The target is subunit E of an NAD(P)H-dependent oxidoreductase from Bacillota, or possibly one domain of it. Its binding site combines a helical face, a strand and neighboring loops, and the binder is an antibody Fv. Every structure and outcome here is a computed prediction, and none has been tested in an assay.

Target sequence: MEIQVCIGSGCHLKGAHFVINRLKQLINEHGSEIQIRLKASFCQEHCTEGVVLRINGEIVRRVNMDNVDEVFLAAVRKR

Starting Fv: VH: EVQLVQSGPELKKPGASVKVSCKASGYTFTDYNMNWVRQAPGQGLEWMGWIDTKTGEATYADDFKGRFVFSLDTSVSTAYLQISSLKAEDTAVYYCEREGESNNWGQGTLVTVSS VL: DIQVTQSPSSLSASVGDRVTITCITSTDISFVLNWYQQKPGKVPKLLISGADELAPGVPSRFSGSGSGTDFTLTISSLQPEDVATYYCLQGWSGPFTFGQGTKVEIK

Structure prediction before any mutation:
Amino acid sequence: MEIQVCIGSGCHLKGAHFVINRLKQLINEHGSEIQIRLKASFCQEHCTEGVVLRINGEIVRRVNMDNVDEVFLAAVRKR
Amino acid sequence: EVQLVQSGPELKKPGASVKVSCKASGYTFTDYNMNWVRQAPGQGLEWMGWIDTKTGEATYADDFKGRFVFSLDTSVSTAYLQISSLKAEDTAVYYCEREGESNNWGQGTLVTVSS
Amino acid sequence: DIQVTQSPSSLSASVGDRVTITCITSTDISFVLNWYQQKPGKVPKLLISGADELAPGVPSRFSGSGSGTDFTLTISSLQPEDVATYYCLQGWSGPFTFGQGTKVEIK
């Protein structure tokens, strides 16, 4: 399973590094169940209202500290 | 095709002002920040900051707070860098840059400040 | 501010050599480090984003690795067209910070 986090000045302003740090914690907590690769990419076209993730090729927009846990757990359960 | 076309070179005296333009085409201007990078002759790259093209809010690196002002005219998809009270050490090439997978740089604008 | 120390400041190598350039950051930046190439007289160009993702059109002889504070750009087989200055950029925390650059020449 792969999660890409949008990087760059646009997503930095939306709190990308906070989302990255939370995702690292969640991956560590679930590491014995599933192997998850976290990486960065430029996805500027969708950085209008929050941090953008790409999870196994699917775009998830408006990610923030309030919803990142739910977004992550939903992606893990879909497998 | 994404293009960033900057205004031509400037020769200025100390104490003058200069305004560099960066006209964007080939994409929706307000979907991406516009970043500014300085390169003094024979030196490395310096990140100056960026402007949010949707809100007009600028963020500056510490060395560029004061005499450097980013601005926009969204009606013509153009970003501006204005430098006031020019000093000899402001002599450099100034680049605009849009982040992204294709990553696009303007051609650079040489500003020369000389007595 | 996050300091980025790039090394070496310059190097000279033969065509076909493996070239390695490093960037060390003053604090953990996870994987949010980019590499740029600037050929003589040209504008900079993105090579690698997020430590290891090749930009479109970049030859596969370029690769990036690292996370946390230690990052590496590798050219597996140096070519004449790779004569350039290479810069890393941390994009973790504003203000973003370039390394000092590494000038690569052919001897």
């Amino acid at each position: 399973m792969e999660i890409q986090v949008c990087i760059g000045s646009g997503c930095h302003l939306k709190g990308a590094h906070f989302v990255i740090n939370r995702l690292k914690q969640l991956i560590n907590e679930h590491g014995s169940e599933i192997q998850i690769r976290l990486k960065a990419s430029f996805c500027q076209e969708h950085c209008t209202e929050g941090v953008v993730l790409r999870i196994n090729g699917e775009i998830v927009r408006r990610v923030n500290m309030d919803n990142v846990d739910e977004v992550f757990l939903a992606a893990v359960r879909k497998r | 095709e994404v293009q960033l076309v900057q205004s031509g070179p400037e020769l200025k005296k100390p104490g003058a002002s200069v305004k560099v333009s960066c006209k964007a085409s080939g994409y929706t201007f307000t979907d991406y920040n516009m970043n500014w990078v300085r390169q003094a002759p024979g030196q490395g790259l310096e990140w100056m900051g960026w402007i949010d093209t949707k809100t007009g809010e600028a963020t500056y690196a510490d060395d560029f707070k004061g005499r450097f002002v980013f601005s926009l005219d969204t009606s013509v998809s153009t970003a501006y860098l204005q430098i006031s009270s020019l000093k000899a050490e402001d002599t450099a090439v100034y680049y605009c840059e849009r982040e992204g997978e294709s990553n696009n740089w303007g051609q650079g604008t040489l500003v020369t400040v000389s007595s | 501010d996050i300091q980025v120390t790039q090394s070496p400041s310059s190097l000279s190598a033969s065509v076909g050599d493996r070239v390695t350039i490093t960037c060390i950051t003053s604090t953990d930046i996870s994987f949010v480090l980019n590499w740029y190439q600037q050929k003589p007289g040209k504008v900079p160009k993105l090579l690698i984003s997020g430590a290891d993702e090749l930009a479109p059109g970049v030859p596969s002889r370029f690769s990036g690795s690292g996370s946390g504070t230690d990052f590496t750009l590798t050219i597996s087989s140096l070519q004449p067209e790779d004569v350039a200055t290479y810069y890393c950029l941390q994009g973790w925390s504003g203000p973003f910070t370039f390394g000092q650059g590494t000038k690569v020449e052919i001897k």

Numbering is sequential along each chain. Antibody residues are marked VH or VL, and unmarked residues are the target's. At the start, VH N33, VH N35 and VH E99 hydrogen-bond to S9, while residues from both chains surround F42. VL F31 lies against I20 and the L38 to A40 strand, and VL W92 covers H17, I20 and N21. Each step is built on the baseline, the best design so far, and compared with it.

Problem: In step 1, what do VH E101K and VL S93L do to the starting design?

Solution: The design is predicted to bind more tightly and becomes the baseline. VL S93 had no stable contact, whereas leucine rests on H17, plausibly adding nonpolar surface against the helix. VH K101 lies on F42, as the glutamate did. VL D52 also gains a salt bridge to R37, and VL E53 a hydrogen bond to S41. Neither mutation can take sole credit.

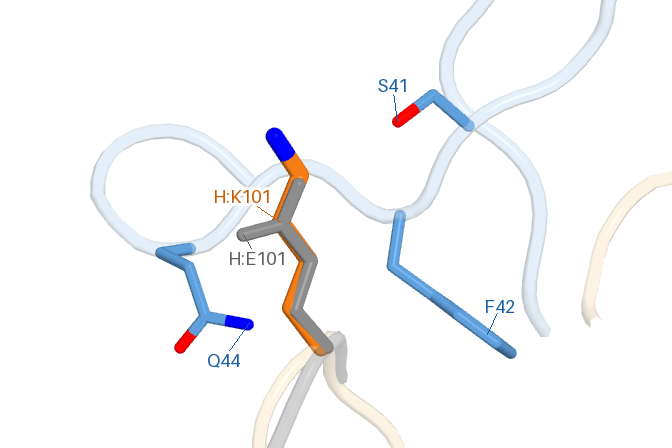
VH E101K near target S41, F42 and Q44, with the old side chain gray, the new one orange and the target's residues blue. In every panel, a dashed line is a polar contact in that particular model; only those that persist from model to model count as bonds in the text.

Problem: How does step 2, VH G100Q with VL D28N, compare?

Solution: It ranks lower, so the baseline stands. VH G100 only grazed F42, and glutamine now packs against Q44. VL position 28 stays off the target. The contacts do not explain the decline, though CDR-H3 may need the backbone freedom of glycine.

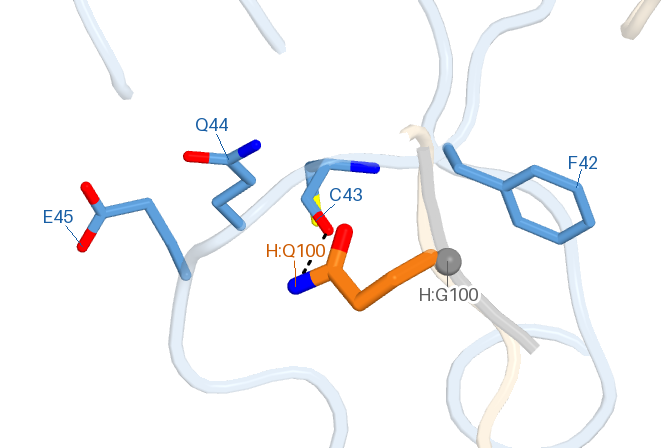
VH G100Q with target F42, C43, Q44 and E45.

Problem: Step 3 swaps amide and acid with VH D31N and VL N34D. What follows?

Solution: Predicted binding is weaker, and both are dropped. VH position 31 remains peripheral, but VL N34 had packed on F42, and aspartate merely brushes I7. VL E53 trades its bond to S41 for contact with F42, VH E99 leaves that ring, and the R37 salt bridge disappears. An added charge may be poorly accommodated in this sheltered spot.

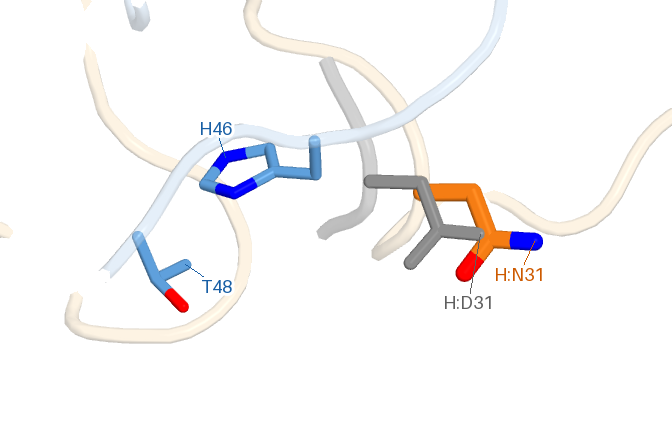
VH D31N beside target H46 and T48.

Problem: What comes of the leucines in step 4, VH D31L and VL G94L?

Solution: The rank is about the same, and the baseline is kept. VL L94 packs on H12, replacing the glycine's backbone hydrogen bond, while VH L31 loses the aspartate's faint contact with C47 and T48. Hydrogen bonds from VH Y32 to the Q44 backbone and from VH N35 to S9 also go. Gains and losses may cancel.

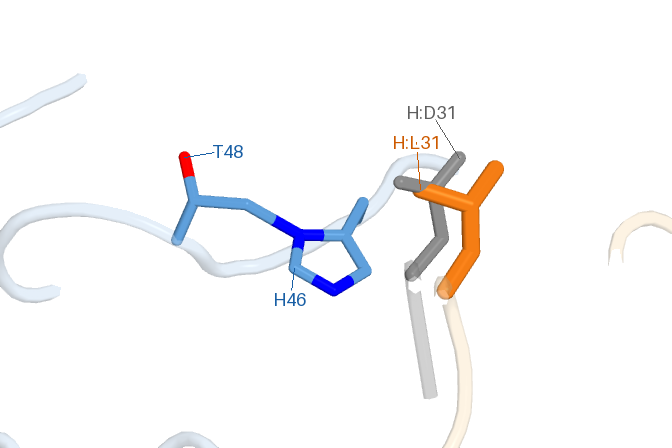
VH D31L beside target H46 and T48.

Problem: Step 5 brings in rings with VH S102W and VL D28H. How does it fare?

Solution: It is inferior by the score and is set aside. Tryptophan skims Q44 just as serine did, and histidine comes only just within reach of K24. The extra bulk finds no real packing, but the contacts show no clear cause for the loss.

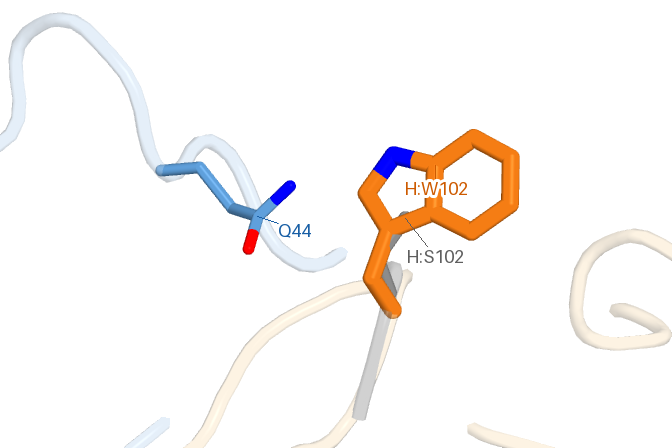
VH S102W next to target Q44.

Problem: What happens to the design in step 6, with VL L93H/F96L?

Solution: It is predicted to bind more weakly, and neither mutation stays. VL H93 only brushes H12 and H17, where leucine sat firmly on H17. VL F96 spanned G8, S9 and H12, but the smaller leucine holds only S9. VH N33 loses its bond to S9, and new backbone bonds from VH T30 and VH D31 come with the latter nearing the like-charged E49. Thinner CDR-L3 packing is a likely cost.

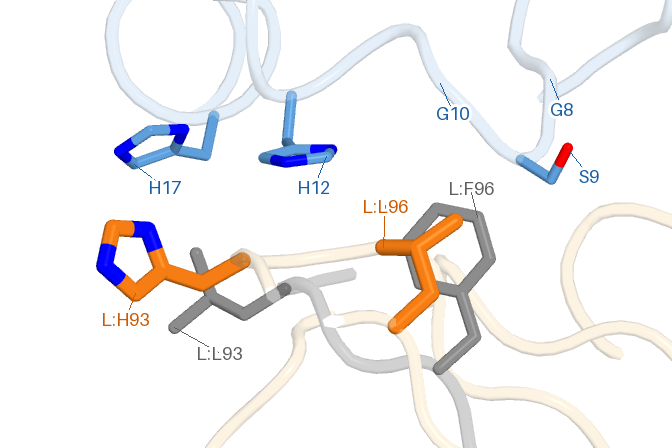
VL L93H/F96L with target G8, S9, G10, H12 and H17.

Problem: Where does step 7, VH D31W/R98H with VL G50S, rank?

Solution: Far lower, leaving the baseline in place. Tryptophan turns a marginal contact into packing on E45 and H46, with a backbone bond to C47, and VL S50 bonds to the A40 backbone. However, VH K101 leaves F42, VH Y32 loses its bond to Q44, and VL E53 its bond to S41. VH position 98 has no steady target contact in either form, so histidine may act indirectly by disturbing CDR-H3.

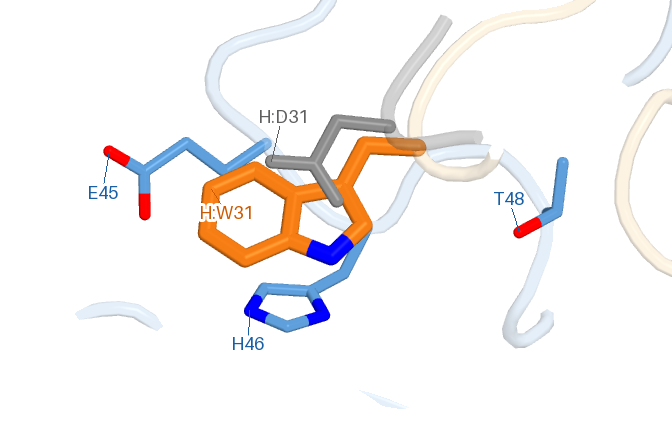
VH D31W near target E45, H46 and T48, with the old binder laid onto the new pose.

Problem: What is the effect of VH Y32H/K101E/S102R in step 8?

Solution: The rank hardly moves, and the baseline is unchanged. Histidine gives up the tyrosine's backbone bond to Q44 and its packing on Q44 and C47. VH E101 only grazes F42, and VH R102 finds no steady partner. VL L93 adds contact with H12, while VL E53 releases S41. This suggests that neither the tyrosine nor the lysine is essential.

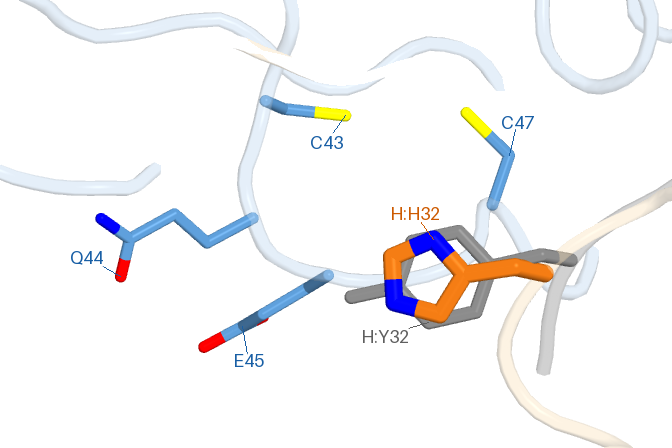
VH Y32H among target C43, Q44, E45 and C47.

Problem: Step 9 combines VH A58P with VL G91M/F96W. What results?

Solution: The design is superior by the score, and all three mutations enter the baseline. VL G91 had no stable contact, but methionine reaches F42 and its backbone bonds to H12. VL W96 packs on S9 and H12 and adds a hydrogen bond to H12, which phenylalanine's side chain cannot offer. VH W50 also reaches H12, while VH P58 stays off the target. Fuller packing appears to outweigh VH E99 and VL N34 leaving F42 and VH N35 releasing S9.

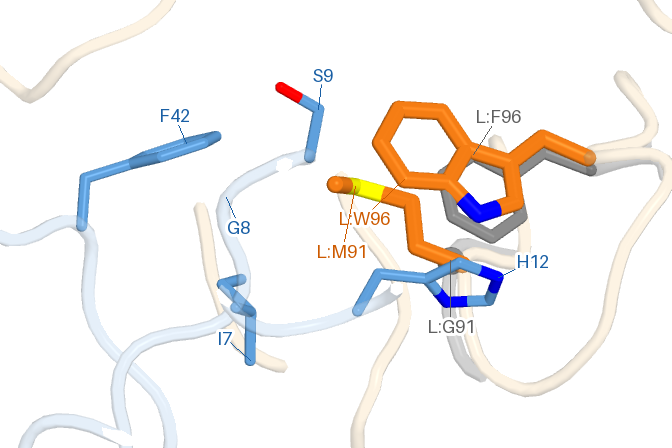
VL G91M/F96W with target I7, G8, S9, H12 and F42.

Problem: How does CDR-H3 respond to VH E99H/K101L in step 10?

Solution: Predicted binding is far weaker, and the pair is discarded. VH E99 had hydrogen-bonded to both the backbone and side chain of S9, and VH K101 had lain on F42. The new complex cannot be placed reliably, so its contacts are unknown. Losing the carboxylate, a good acceptor for both bonds, is a plausible cause.

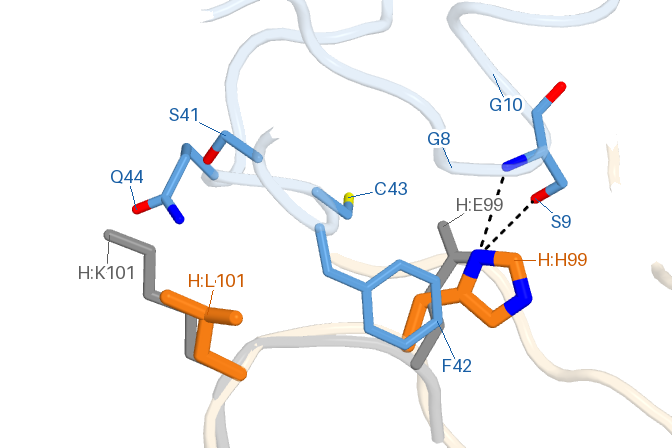
VH E99H/K101L with target G8, S9, G10 and S41 through Q44.

Problem: Step 11 introduces charges through VL G50D/G94R/W96D. How does it rank?

Solution: It ranks lower and is not kept. The pose shifts: VL D50 now packs on K39 and bonds to the A40 backbone, VL R94 bonds to S9, and CDR-H1 makes backbone bonds to Q44. But VL D96 retains none of the tryptophan's contacts, VH N33 releases S9, and VH W50 leaves H12. The new polar contacts seem a poor exchange for aromatic packing.

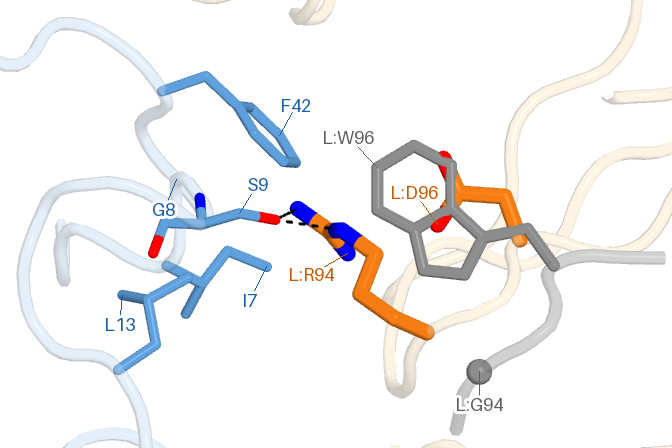
VL G94R/W96D near target G8, S9, L13 and F42, with the old binder laid onto the new pose.

Problem: What do VH D52N and VL S30G/M91G do in step 12?

Solution: The result is far inferior by the score, so the baseline holds. VH position 52 and VL position 30 touch the target only lightly, before and after. Glycine at VL position 91 forfeits the packing on F42 and the backbone bond to H12. Although VH E99 returns to F42 and VH K54 engages T48, the missing methionine is the likeliest explanation.

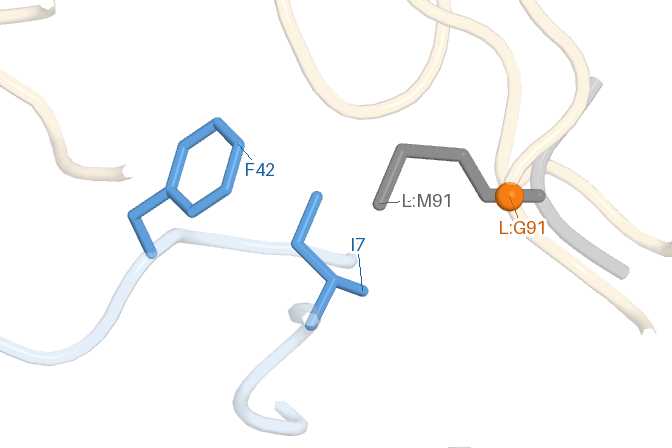
VL M91G beside target I7 and F42.

Problem: In step 13, what follows from VH E99L with VL W96S?

Solution: The design is predicted to bind far more weakly and is dropped. Leucine still packs on G8, but its side chain cannot hydrogen-bond to S9. Serine scarcely reaches H12, which tryptophan had covered. VH N33 and VH W50 also lose S9, and VL M91 loses its bond to H12. Both mutations strip contacts from the same patch, so their shares cannot be separated.

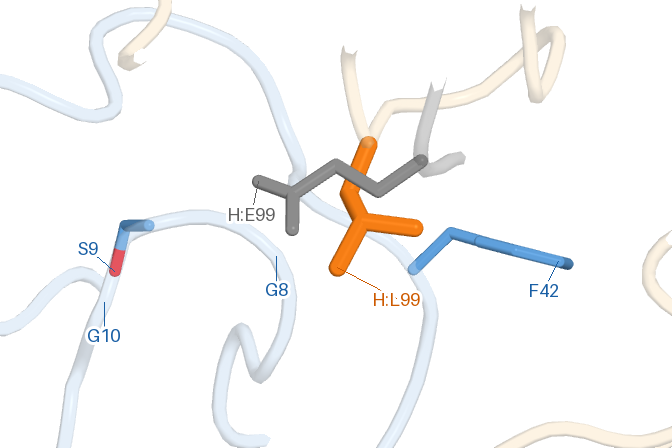
VH E99L with target G8, S9, G10 and F42.

Problem: How does step 14, VH Y32D with VL G94L, compare?

Solution: It ranks higher and becomes the baseline. Leucine packs on H12, which glycine only grazed, while VH W50 gives up that contact. VH D32 loses the tyrosine's packing on Q44 and finds no replacement. The leucine offers the visible gain, yet it brought no net improvement in step 4, so its value may depend on the accompanying mutations.

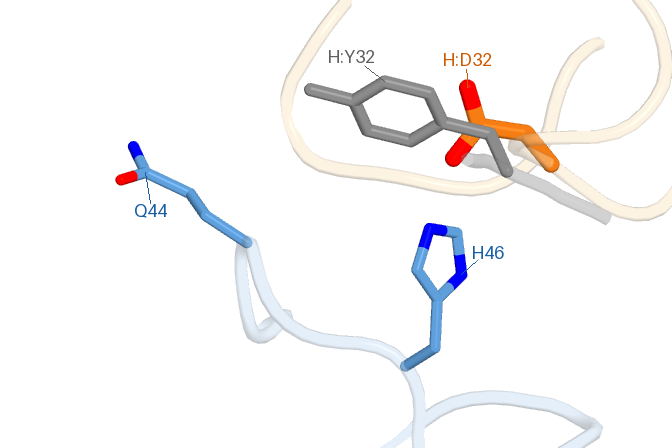
VH Y32D near target Q44 and H46.

Problem: What do VH S102R and VL D52E bring in step 15?

Solution: Predicted binding is essentially unchanged, and neither is adopted. Arginine bonds to Q44, where serine made no steady contact. VL D52 only brushed K39, whereas the longer glutamate forms salt bridges with R37 and K39. Such pairings at the rim may gain little because water already satisfies these groups.

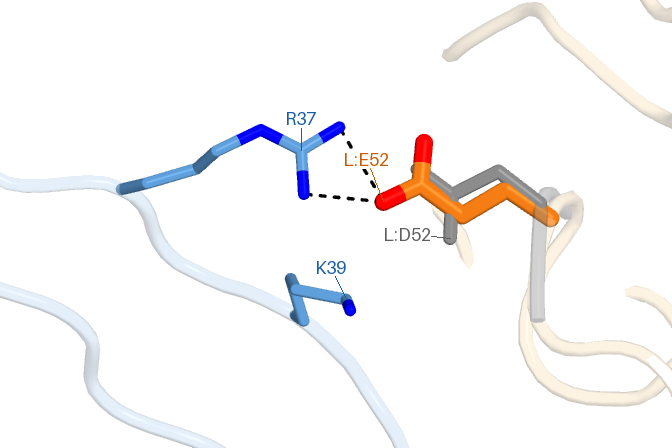
VL D52E with target R37 and K39.

Problem: Step 16 tries VH S102R with VL S49A/D52E. What happens?

Solution: It is level with the baseline, which stays. The salt bridges to R37 and K39 recur, though VH R102 now only skims Q44. Alanine at VL framework position 49 packs on F42 as serine did. This mutation is the sole difference from step 15, so the hydroxyl appears dispensable.

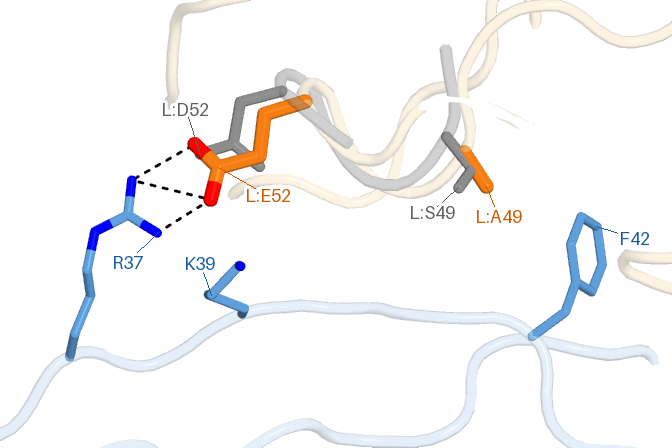
VL S49A/D52E with target R37, K39 and F42.

The best design overall comes from step 14 and carries VH Y32D/A58P/E101K and VL G91M/S93L/G94L/F96W. It ranks far higher than the start, and its predicted interface is moderately confident.

Final Fv: VH: EVQLVQSGPELKKPGASVKVSCKASGYTFTDDNMNWVRQAPGQGLEWMGWIDTKTGEPTYADDFKGRFVFSLDTSVSTAYLQISSLKAEDTAVYYCEREGKSNNWGQGTLVTVSS VL: DIQVTQSPSSLSASVGDRVTITCITSTDISFVLNWYQQKPGKVPKLLISGADELAPGVPSRFSGSGSGTDFTLTISSLQPEDVATYYCLQMWLLPWTFGQGTKVEIK

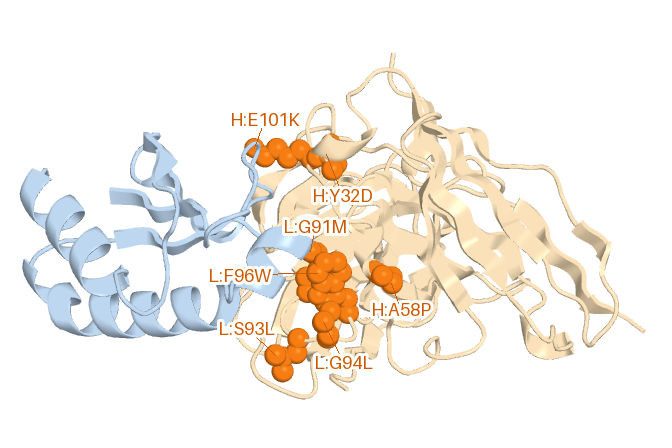
The whole final complex, with the target pale blue, the binder pale orange and side chains that differ from the start as orange spheres.

For this target, the predictions favor hydrogen bonds to S9 surrounded by close packing. S9 takes a carboxylate at VH E99 and an amide at VH N33, with VH W50 alongside. CDR-L3 appears to need substantial, largely nonpolar side chains: VL M91 on F42, VL W92 and VL L93 along the H17 helix, VL L94 on H12, and an aromatic ring at VL position 96 over G8, S9 and H12. VL F31, VL V32, VL L46 and VL S49 complete the packing from I20 across to F42, though none was varied except the serine, where alanine serves equally well.

Because mutations came in groups, individual assignments remain inferences. Still, the predictions argue against replacing VH E99, shrinking VL position 91 or 96, or placing an acid at VL position 34. They show no net benefit from added bulk at VH positions 31 and 102, or from extra salt bridges to R37 and K39.